Designing a nanobody against a phage tail assembly chaperone-like protein

How do you grip a surface where greasy side chains and prolines lie beside acids and exposed backbone? A binder has to cover the nonpolar parts while giving the polar groups partners to replace the water they lose. That is the problem posed by our target, a phage tail assembly chaperone-like domain-containing protein.

Here is the target: MAKLRVLTKEERIRRAWAALRAERNRRLADADWIVVRAYERGEPVPEEWANYRQALRDLPGILTDEQVLAGDVPWPVRPDETTKEKIGGGAP

And here is our starting nanobody: QVQLQESGGGLVQAGGSLRLSCAASGITFDIHAMAWYRQTPGKQRERIAIIWKGNNIYYVDSVKGRFTISRDDAKNTMYLQMNSLIPEDTAVYYCNLNTKEDGRGAEFWGRGTQVTVSS

Predicted structure:
């Protein structure tokens, strides 16, 4: 059997950053539908969604190693989750 | 060249309010997150609020409901309205602009402005 070994601090940091970027990429992908819909309709991407997607792209640049390790990440909120008046009402 | 200049700090009684401003010059764009940090002697600088372009805002729990961050992109200026101040809010407050993406880019800091809340 291979011996178990303790991860170095540097290895833990790299894994935490990889996990952060993976989650950010999943959230971007979950918002791709608005871009595809805008393109198919010949319309611009709605500004609130463009801003949300940009905040996701910028997110890693505002974090330190310690914040990522601790899970102290200020995730931007989807535009359809920040408006109480949009609860259940926006689906065609 | 980006430069950040804070203003609006000072001495205030507990329960009072202050409004901090951060004017940015030399900005090529539109950025990015802008943030307020604060630091007390002997402690690490703490990010207390961040605002992305648009309406995405984050506050740490200790200021949520009392502080309001906002930005005026036409003037490249960020604000922090601080209400219901308590002595624990005493600190040097710094504005921050970060252009880094995955470790690339630059980070800019203001000189800081002292806020002192007396009981």
């Amino acid at each position: 059997m291979a011996k178990l070994r303790v991860l170095t601090k540097e290895e833990r940091i790299r894994r935490a950053w990889a996990a952060l970027r993976a989650e950010r990429n999943r959230r971007l992908a979950d918002a791709d539908w608005i871009v595809v819909r805008a393109y198919e309709r010949g319309e611009p991407v709605p500004e609130e969604w463009a801003n949300y997607r940009q905040a996701l792209r910028d997110l890693p640049g505002i974090l330190t190693d310690e914040q990522v390790l601790a899970g102290d990440v200020p995730w931007p909120v989807r535009p359809d989750e920040t408006t109480k008046e949009k609860i259940g009402g926006g689906a065609p | 060249q980006v430069q950040l200049q804070e203003s609006g700090g000072g001495l205030v009684q507990a329960g009072g309010s202050l409004r901090l401003s951060c004017a940015a010059s030399g900005i090529t764009f539109d950025i990015h997150a802008m943030a307020w940090y604060r630091q007390t002697p002997g402690k690490q600088r703490e990010r207390i609020a961040i605002i992305w372009k648009g309406n995405n805002i984050y506050y740490v729990d200790s200021v949520k409901g009392r502080f309001t961050i906002s930005r005026d992109d036409a003037k490249n200026t960020m604000y922090l309205q601080m209400n219901s101040l308590i002595p624990e809010d005493t600190a040097v407050y710094y504005c921050n602009l970060n252009t880094k993406e995955d470790g690339r880019g630059a980070e800019f800091w203001g000189r800081g402005t002292q806020v002192t809340v007396s009981s």

Every structure and binding effect here is computed from modelled interfaces, and none is measured. Numbering runs sequentially along each chain.

At the start, the binder's CDR2 loop lays W52 across target A55, L59, I62, P74 and P76, with binder I50, N56 and Y58 alongside. Each round mutates the best design so far, which we call the baseline, and only an improvement is carried forward.

Round 1. We begin with Y to L at position 58 and N to Q at position 98. The variant's predicted affinity decreases. In the baseline, binder Y58 rests on target P74, while N98 in CDR3 touches target I62 and hydrogen-bonds to the G61 backbone. The variant cannot be placed reliably, so its contacts are unknown.

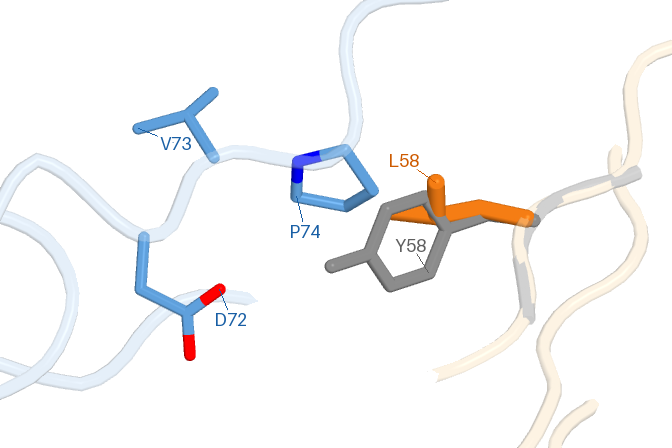
Y to L at position 58, overlaid on the earlier pose, with the old side chain gray, the new one orange and target D72, V73 and P74 blue. Dashes in these pictures mark polar contacts in a single prediction; the description keeps to bonds found in a majority of the models.

Round 2. What F to S at position 29 and E to R at position 101 do, basically, is boost predicted binding greatly. In CDR3, the glutamate only grazes target R57, whereas the arginine lies against target Q54 and forms a salt bridge with D58. Position 29 makes no steady contact either way, so charge pairing is the likelier, though unisolated, cause. Both mutations enter the baseline.

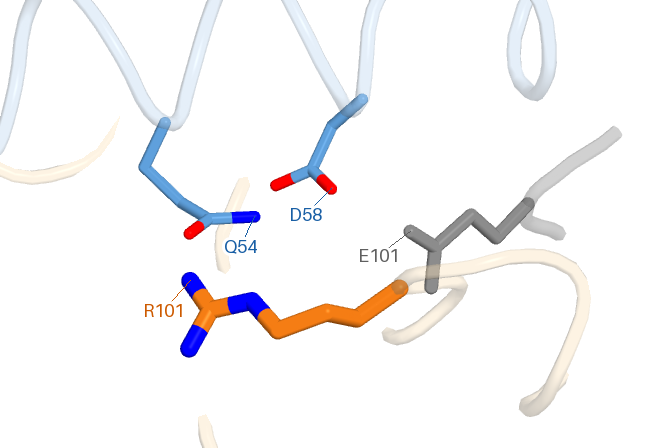
E to R at position 101, overlaid on the new pose, with target Q54 and D58.

Round 3. A quick pass on N to L at position 56 and Y to D at position 59: they seem to hurt predicted binding. Binder N56 touches target P76 and V77 and hydrogen-bonds to the V77 backbone. Leucine's side chain cannot make that bond and meets target Y52 instead. Binder position 59 stays out of contact.

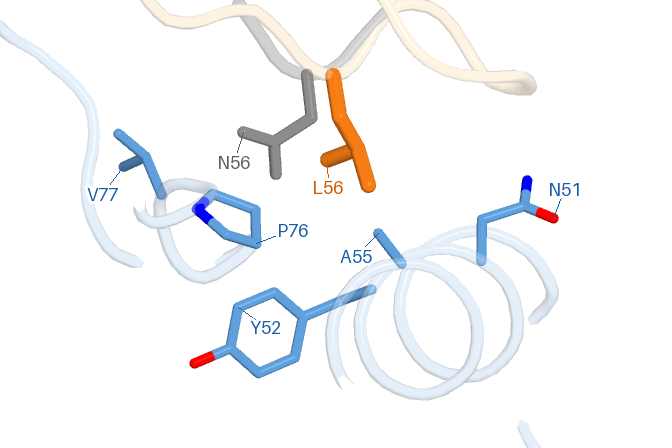
N to L at position 56, with target Y52, P76 and V77.

Round 4. We assess I to E at position 57 and R to E at position 101; the binder is predicted to underperform the baseline. Position 57 skims target V77 either way. Position 101 loses target Q54 and D58, plausibly because one acid cannot form a salt bridge with another.

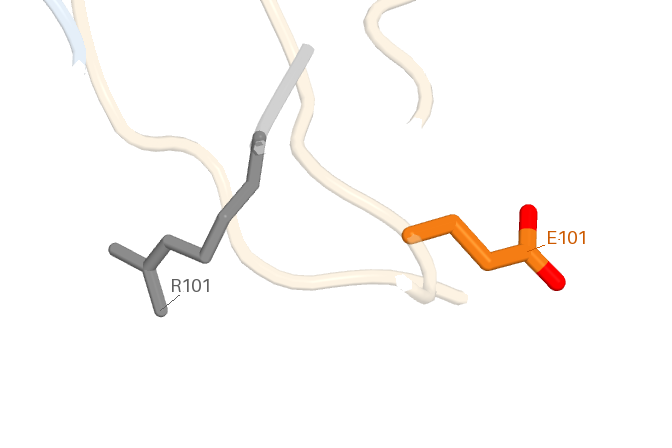
R to E at position 101, with no target residue near enough to draw.

Round 5. Now A to V at position 33 and N to G at position 55, versus the baseline: predicted advantage to the variant. Valine in CDR1 reaches target I62, where alanine has no steady contact, although binder H32 stops leaning on target D58. Position 55 stays off the target. Added nonpolar contact may explain the gain, and we keep both mutations.

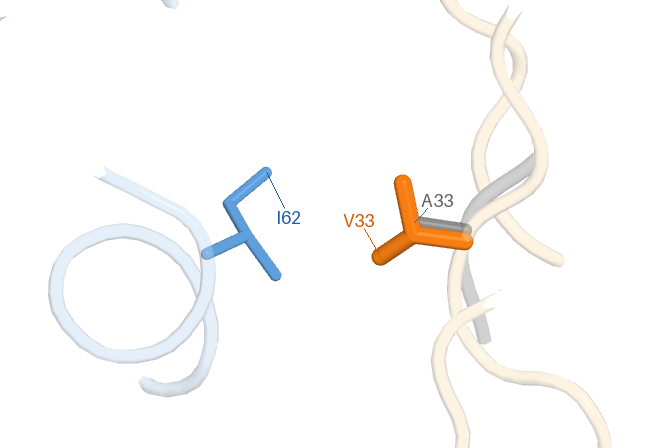
A to V at position 33, with target I62.

Round 6. The consequence of V to A at position 33 and R to S at position 101 is greatly weakened predicted binding. Alanine hardly reaches target I62, and serine loses target Q54 and D58. Both side chains appear too short for these partners.

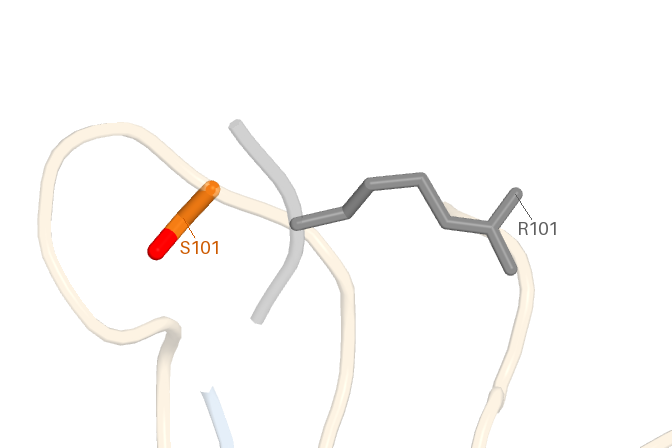
R to S at position 101, with no target residue within drawing range.

Round 7. With Y to W at position 58 and R to P at position 101, predicted affinity falls sharply. The new tryptophan still meets target P74. Proline touches target D58, G61 and I62 but offers no charge for the salt bridge, and binder W52 loses target D58, L59 and I62.

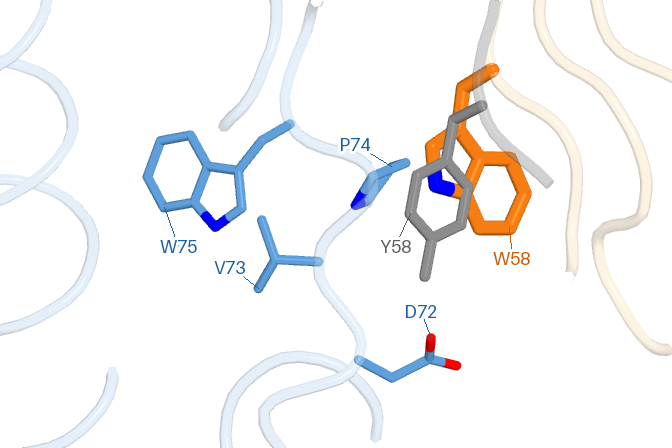
Y to W at position 58, with target D72 through W75.

Round 8. What Y to L at position 58 and K to A at position 100 do is greatly reduce predicted binding. Leucine contacts target P74 and W75, and position 100 remains marginal. But the pose shifts, binder R101 loses its salt bridge, and binder D102 approaches target D58, where like charges may repel.

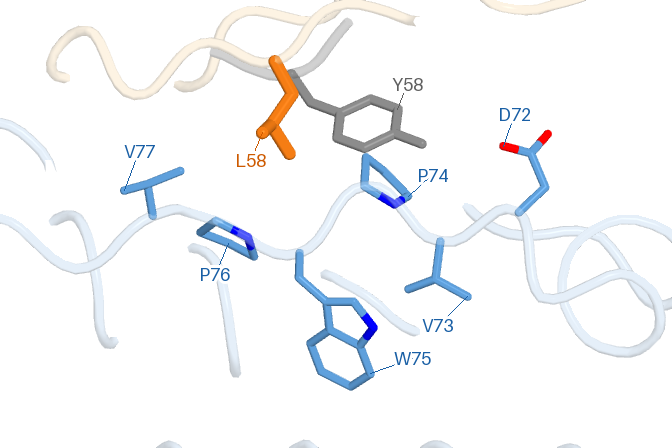
Y to L at position 58, with target D72 through V77.

Round 9. A quick look at N to Y at position 56 and Y to F at position 58: they seem to hurt predicted binding badly. These CDR2 changes remove the amide that bonds to the target's V77 backbone and the hydroxyl from the ring against P74. No trustworthy pose emerges to tell us which matters.

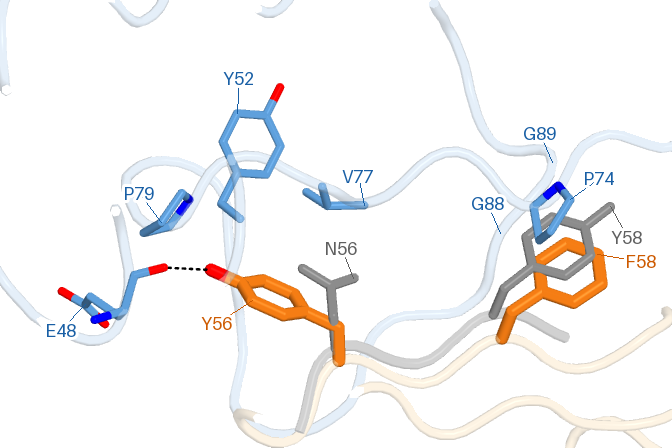
N to Y at position 56 and Y to F at position 58, with target Y52, P74 and V77.

Round 10. We assess I to M at position 50 and N to D at position 98; the binder is predicted to fall far below the baseline. Methionine keeps target P74 and adds I62, while aspartate largely gives up asparagine's contact with I62. Binder R101 also loses its salt bridge, which may contribute.

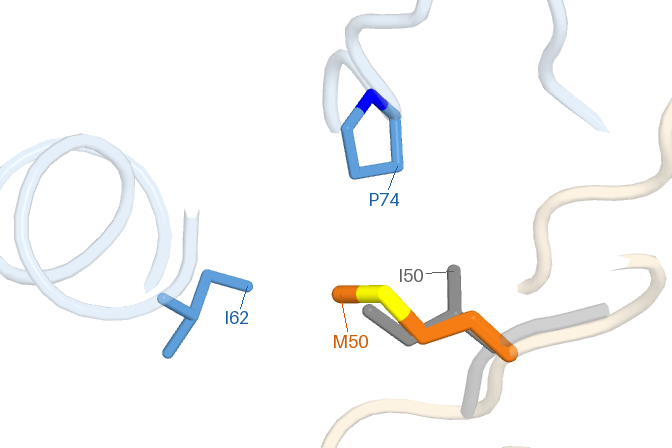
I to M at position 50, with target I62 and P74.

Round 11. Take I to Y at position 50 and W to V at position 52, versus the baseline: a large predicted advantage to the baseline. There, binder I50 meets target P74, and the tryptophan spans target A55, D58, L59, I62 and P76. Valine probably cannot cover that patch, though the variant's placement is too uncertain to check.

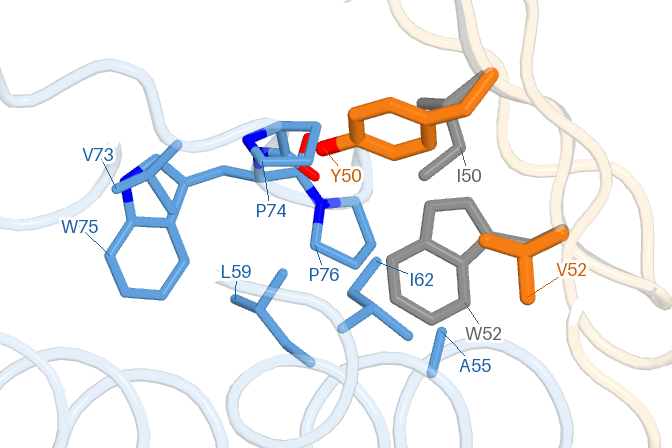
I to Y at position 50 and W to V at position 52, overlaid on the earlier pose, with target A55, L59, I62, P74 and P76.

Round 12. The consequence of V to N at position 33 and Y to W at position 58 is weakened predicted binding. Position 58 keeps target P74, but the polar asparagine only brushes I62. Binder W52 trades target D58, L59 and I62 for P74, suggesting poorer coverage of the nonpolar patch.

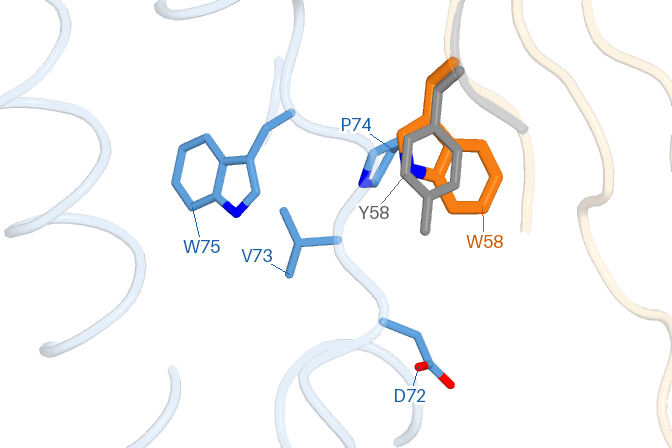
Y to W at position 58, with target D72, V73, P74 and W75.

Round 13. With V to K at position 33 and K to R at position 53, expected affinity drops steeply. Binder K53 only grazes target N51 in the baseline, whereas the valine sits against target I62. A charge may suit that greasy neighbor poorly, but we have no dependable pose.

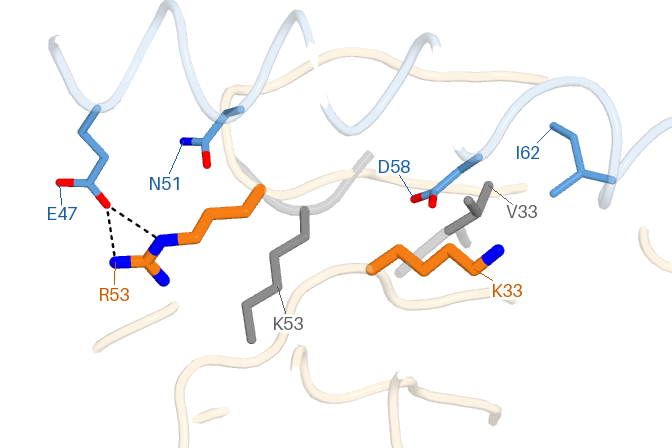
V to K at position 33 and K to R at position 53, with target E47, N51, D58 and I62.

Round 14. What K to H at position 53 and K to Q at position 100 do is reduce predicted binding. Histidine, like lysine, skims target N51, and glutamine settles more firmly against target G61. New hydrogen bonds appear elsewhere, but perhaps they cannot repay the loss of binder R101's salt bridge.

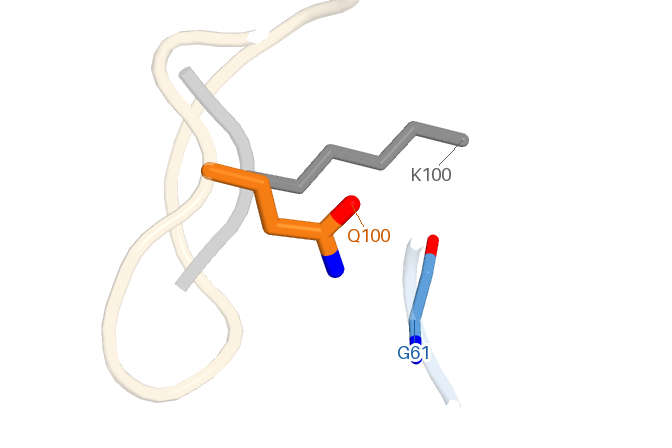
K to Q at position 100, with target G61.

Round 15. A quick pass on I to T at position 50 and N to A at position 98: they seem to help predicted binding. The smaller residues scarcely reach their old partners, target P74 and I62. The pose shifts, bringing binder V33 onto P74 and binder H32 onto I62, while binder R47 loses hydrogen bonds. Trimming may let the neighbors seat better. Both mutations join the baseline.

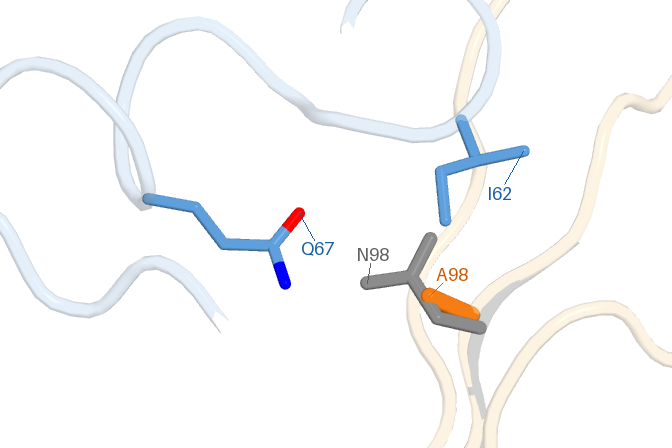
N to A at position 98, overlaid on the new pose, with target I62 and Q67.

Round 16. We assess W to Y at position 52 and N to V at position 56; the binder is predicted to trail the baseline badly. Tyrosine keeps tryptophan's partners, including a hydrogen bond to the target's P74 backbone. Valine gains target N51 and A55 but loses the V77 backbone bond. That loss may matter, as may a shift that separates binder Y37 from target D72.

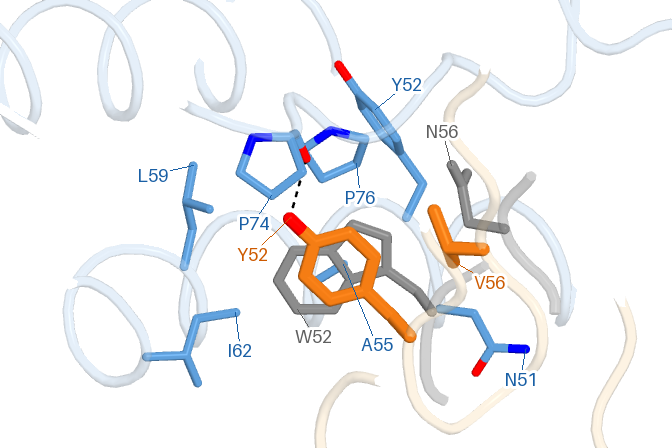
W to Y at position 52 and N to V at position 56, with target A55, L59, I62, P74 and P76.

Round 17. Next, G to T at position 105 and A to S at position 106, versus the baseline: predicted advantage to the baseline. Binder G105 in CDR3 bonds backbone to backbone with target G61. Threonine loses that bond, perhaps because a side chain hinders close approach. Serine gives up faint contacts with target I62 and T64, and the pose moves.

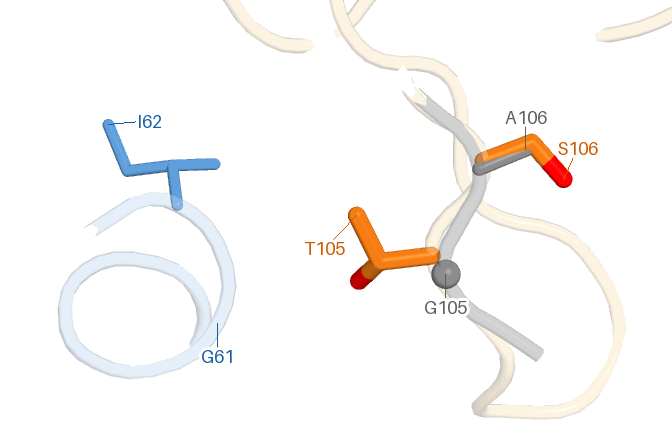
G to T at position 105 and A to S at position 106, overlaid on the new pose, with target G61 and I62.

Round 18. The consequence of N to L at position 56 and G to Y at position 105 is much weaker predicted binding. Both original residues hydrogen-bond to target backbone, at V77 and G61. Losing those bonds is a plausible cause, but the variant's position remains unresolved.

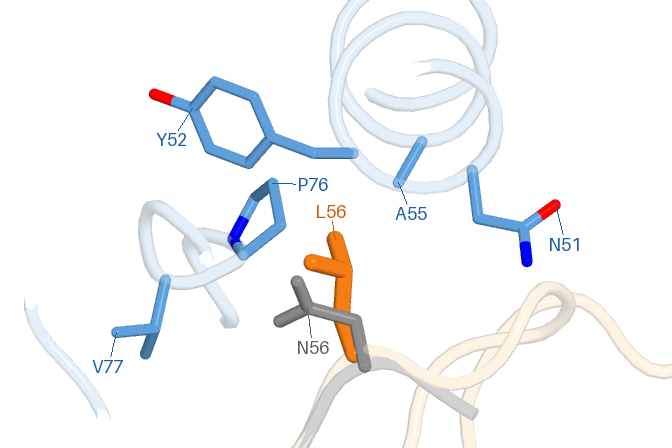
N to L at position 56, overlaid on the earlier pose, with target Y52, P76 and V77.

Round 19. With T to I at position 50 and G to Y at position 105, predicted affinity decreases greatly. Isoleucine regains target P74, and tyrosine touches target G61 and I62 and hydrogen-bonds to D58. Yet the G61 backbone bond disappears, and the binder shifts, losing contacts made by its H32, V33 and Y37. The added bulk appears to cost the wider fit.

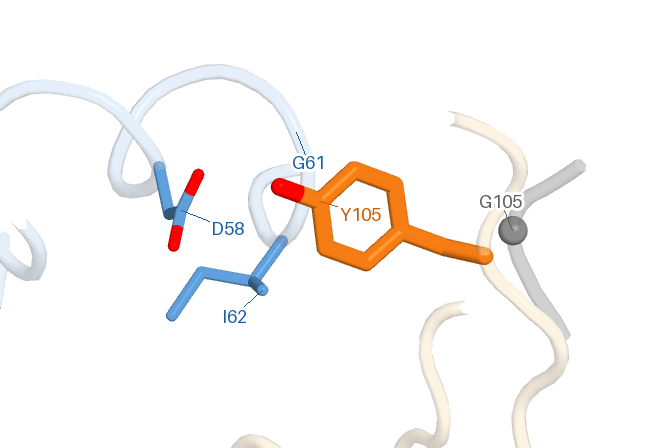
G to Y at position 105, overlaid on the new pose, with target D58, G61 and I62.

Our best design therefore comes from round 15 and carries the mutations of rounds 2, 5 and 15. It is predicted to bind far better than the start, with a confidently modelled interface.

Here is its sequence: QVQLQESGGGLVQAGGSLRLSCAASGITSDIHVMAWYRQTPGKQRERIATIWKGGNIYYVDSVKGRFTISRDDAKNTMYLQMNSLIPEDTAVYYCNLATKRDGRGAEFWGRGTQVTVSS

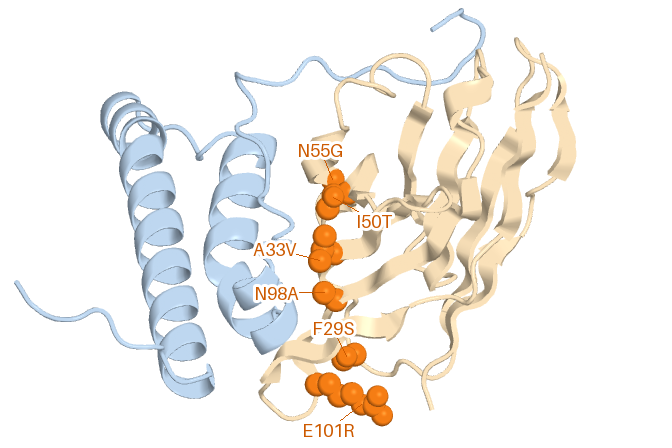
The final complex, with the target pale blue, the binder pale orange and side chains that differ from the start as orange spheres.

So what does this target want? Since mutations come in pairs, each preference is an inference. The predictions favor tryptophan at binder position 52 over target A55, L59, I62 and P76, with valine at 33 and histidine at 32 against I62. Around that center, they favor asparagine at 56 and glycine at 105 for bonding to target backbone, and tyrosine at 58. Binder framework residues Y37 and R47 supply polar partners for target D72.

They also favor arginine at 101, although its earlier salt bridge to target D58 is not among the final model's contacts. Keep binder positions 50 and 98 small together, and avoid polar or charged residues at 33, nonpolar or aromatic replacements at 56, and added bulk at 105.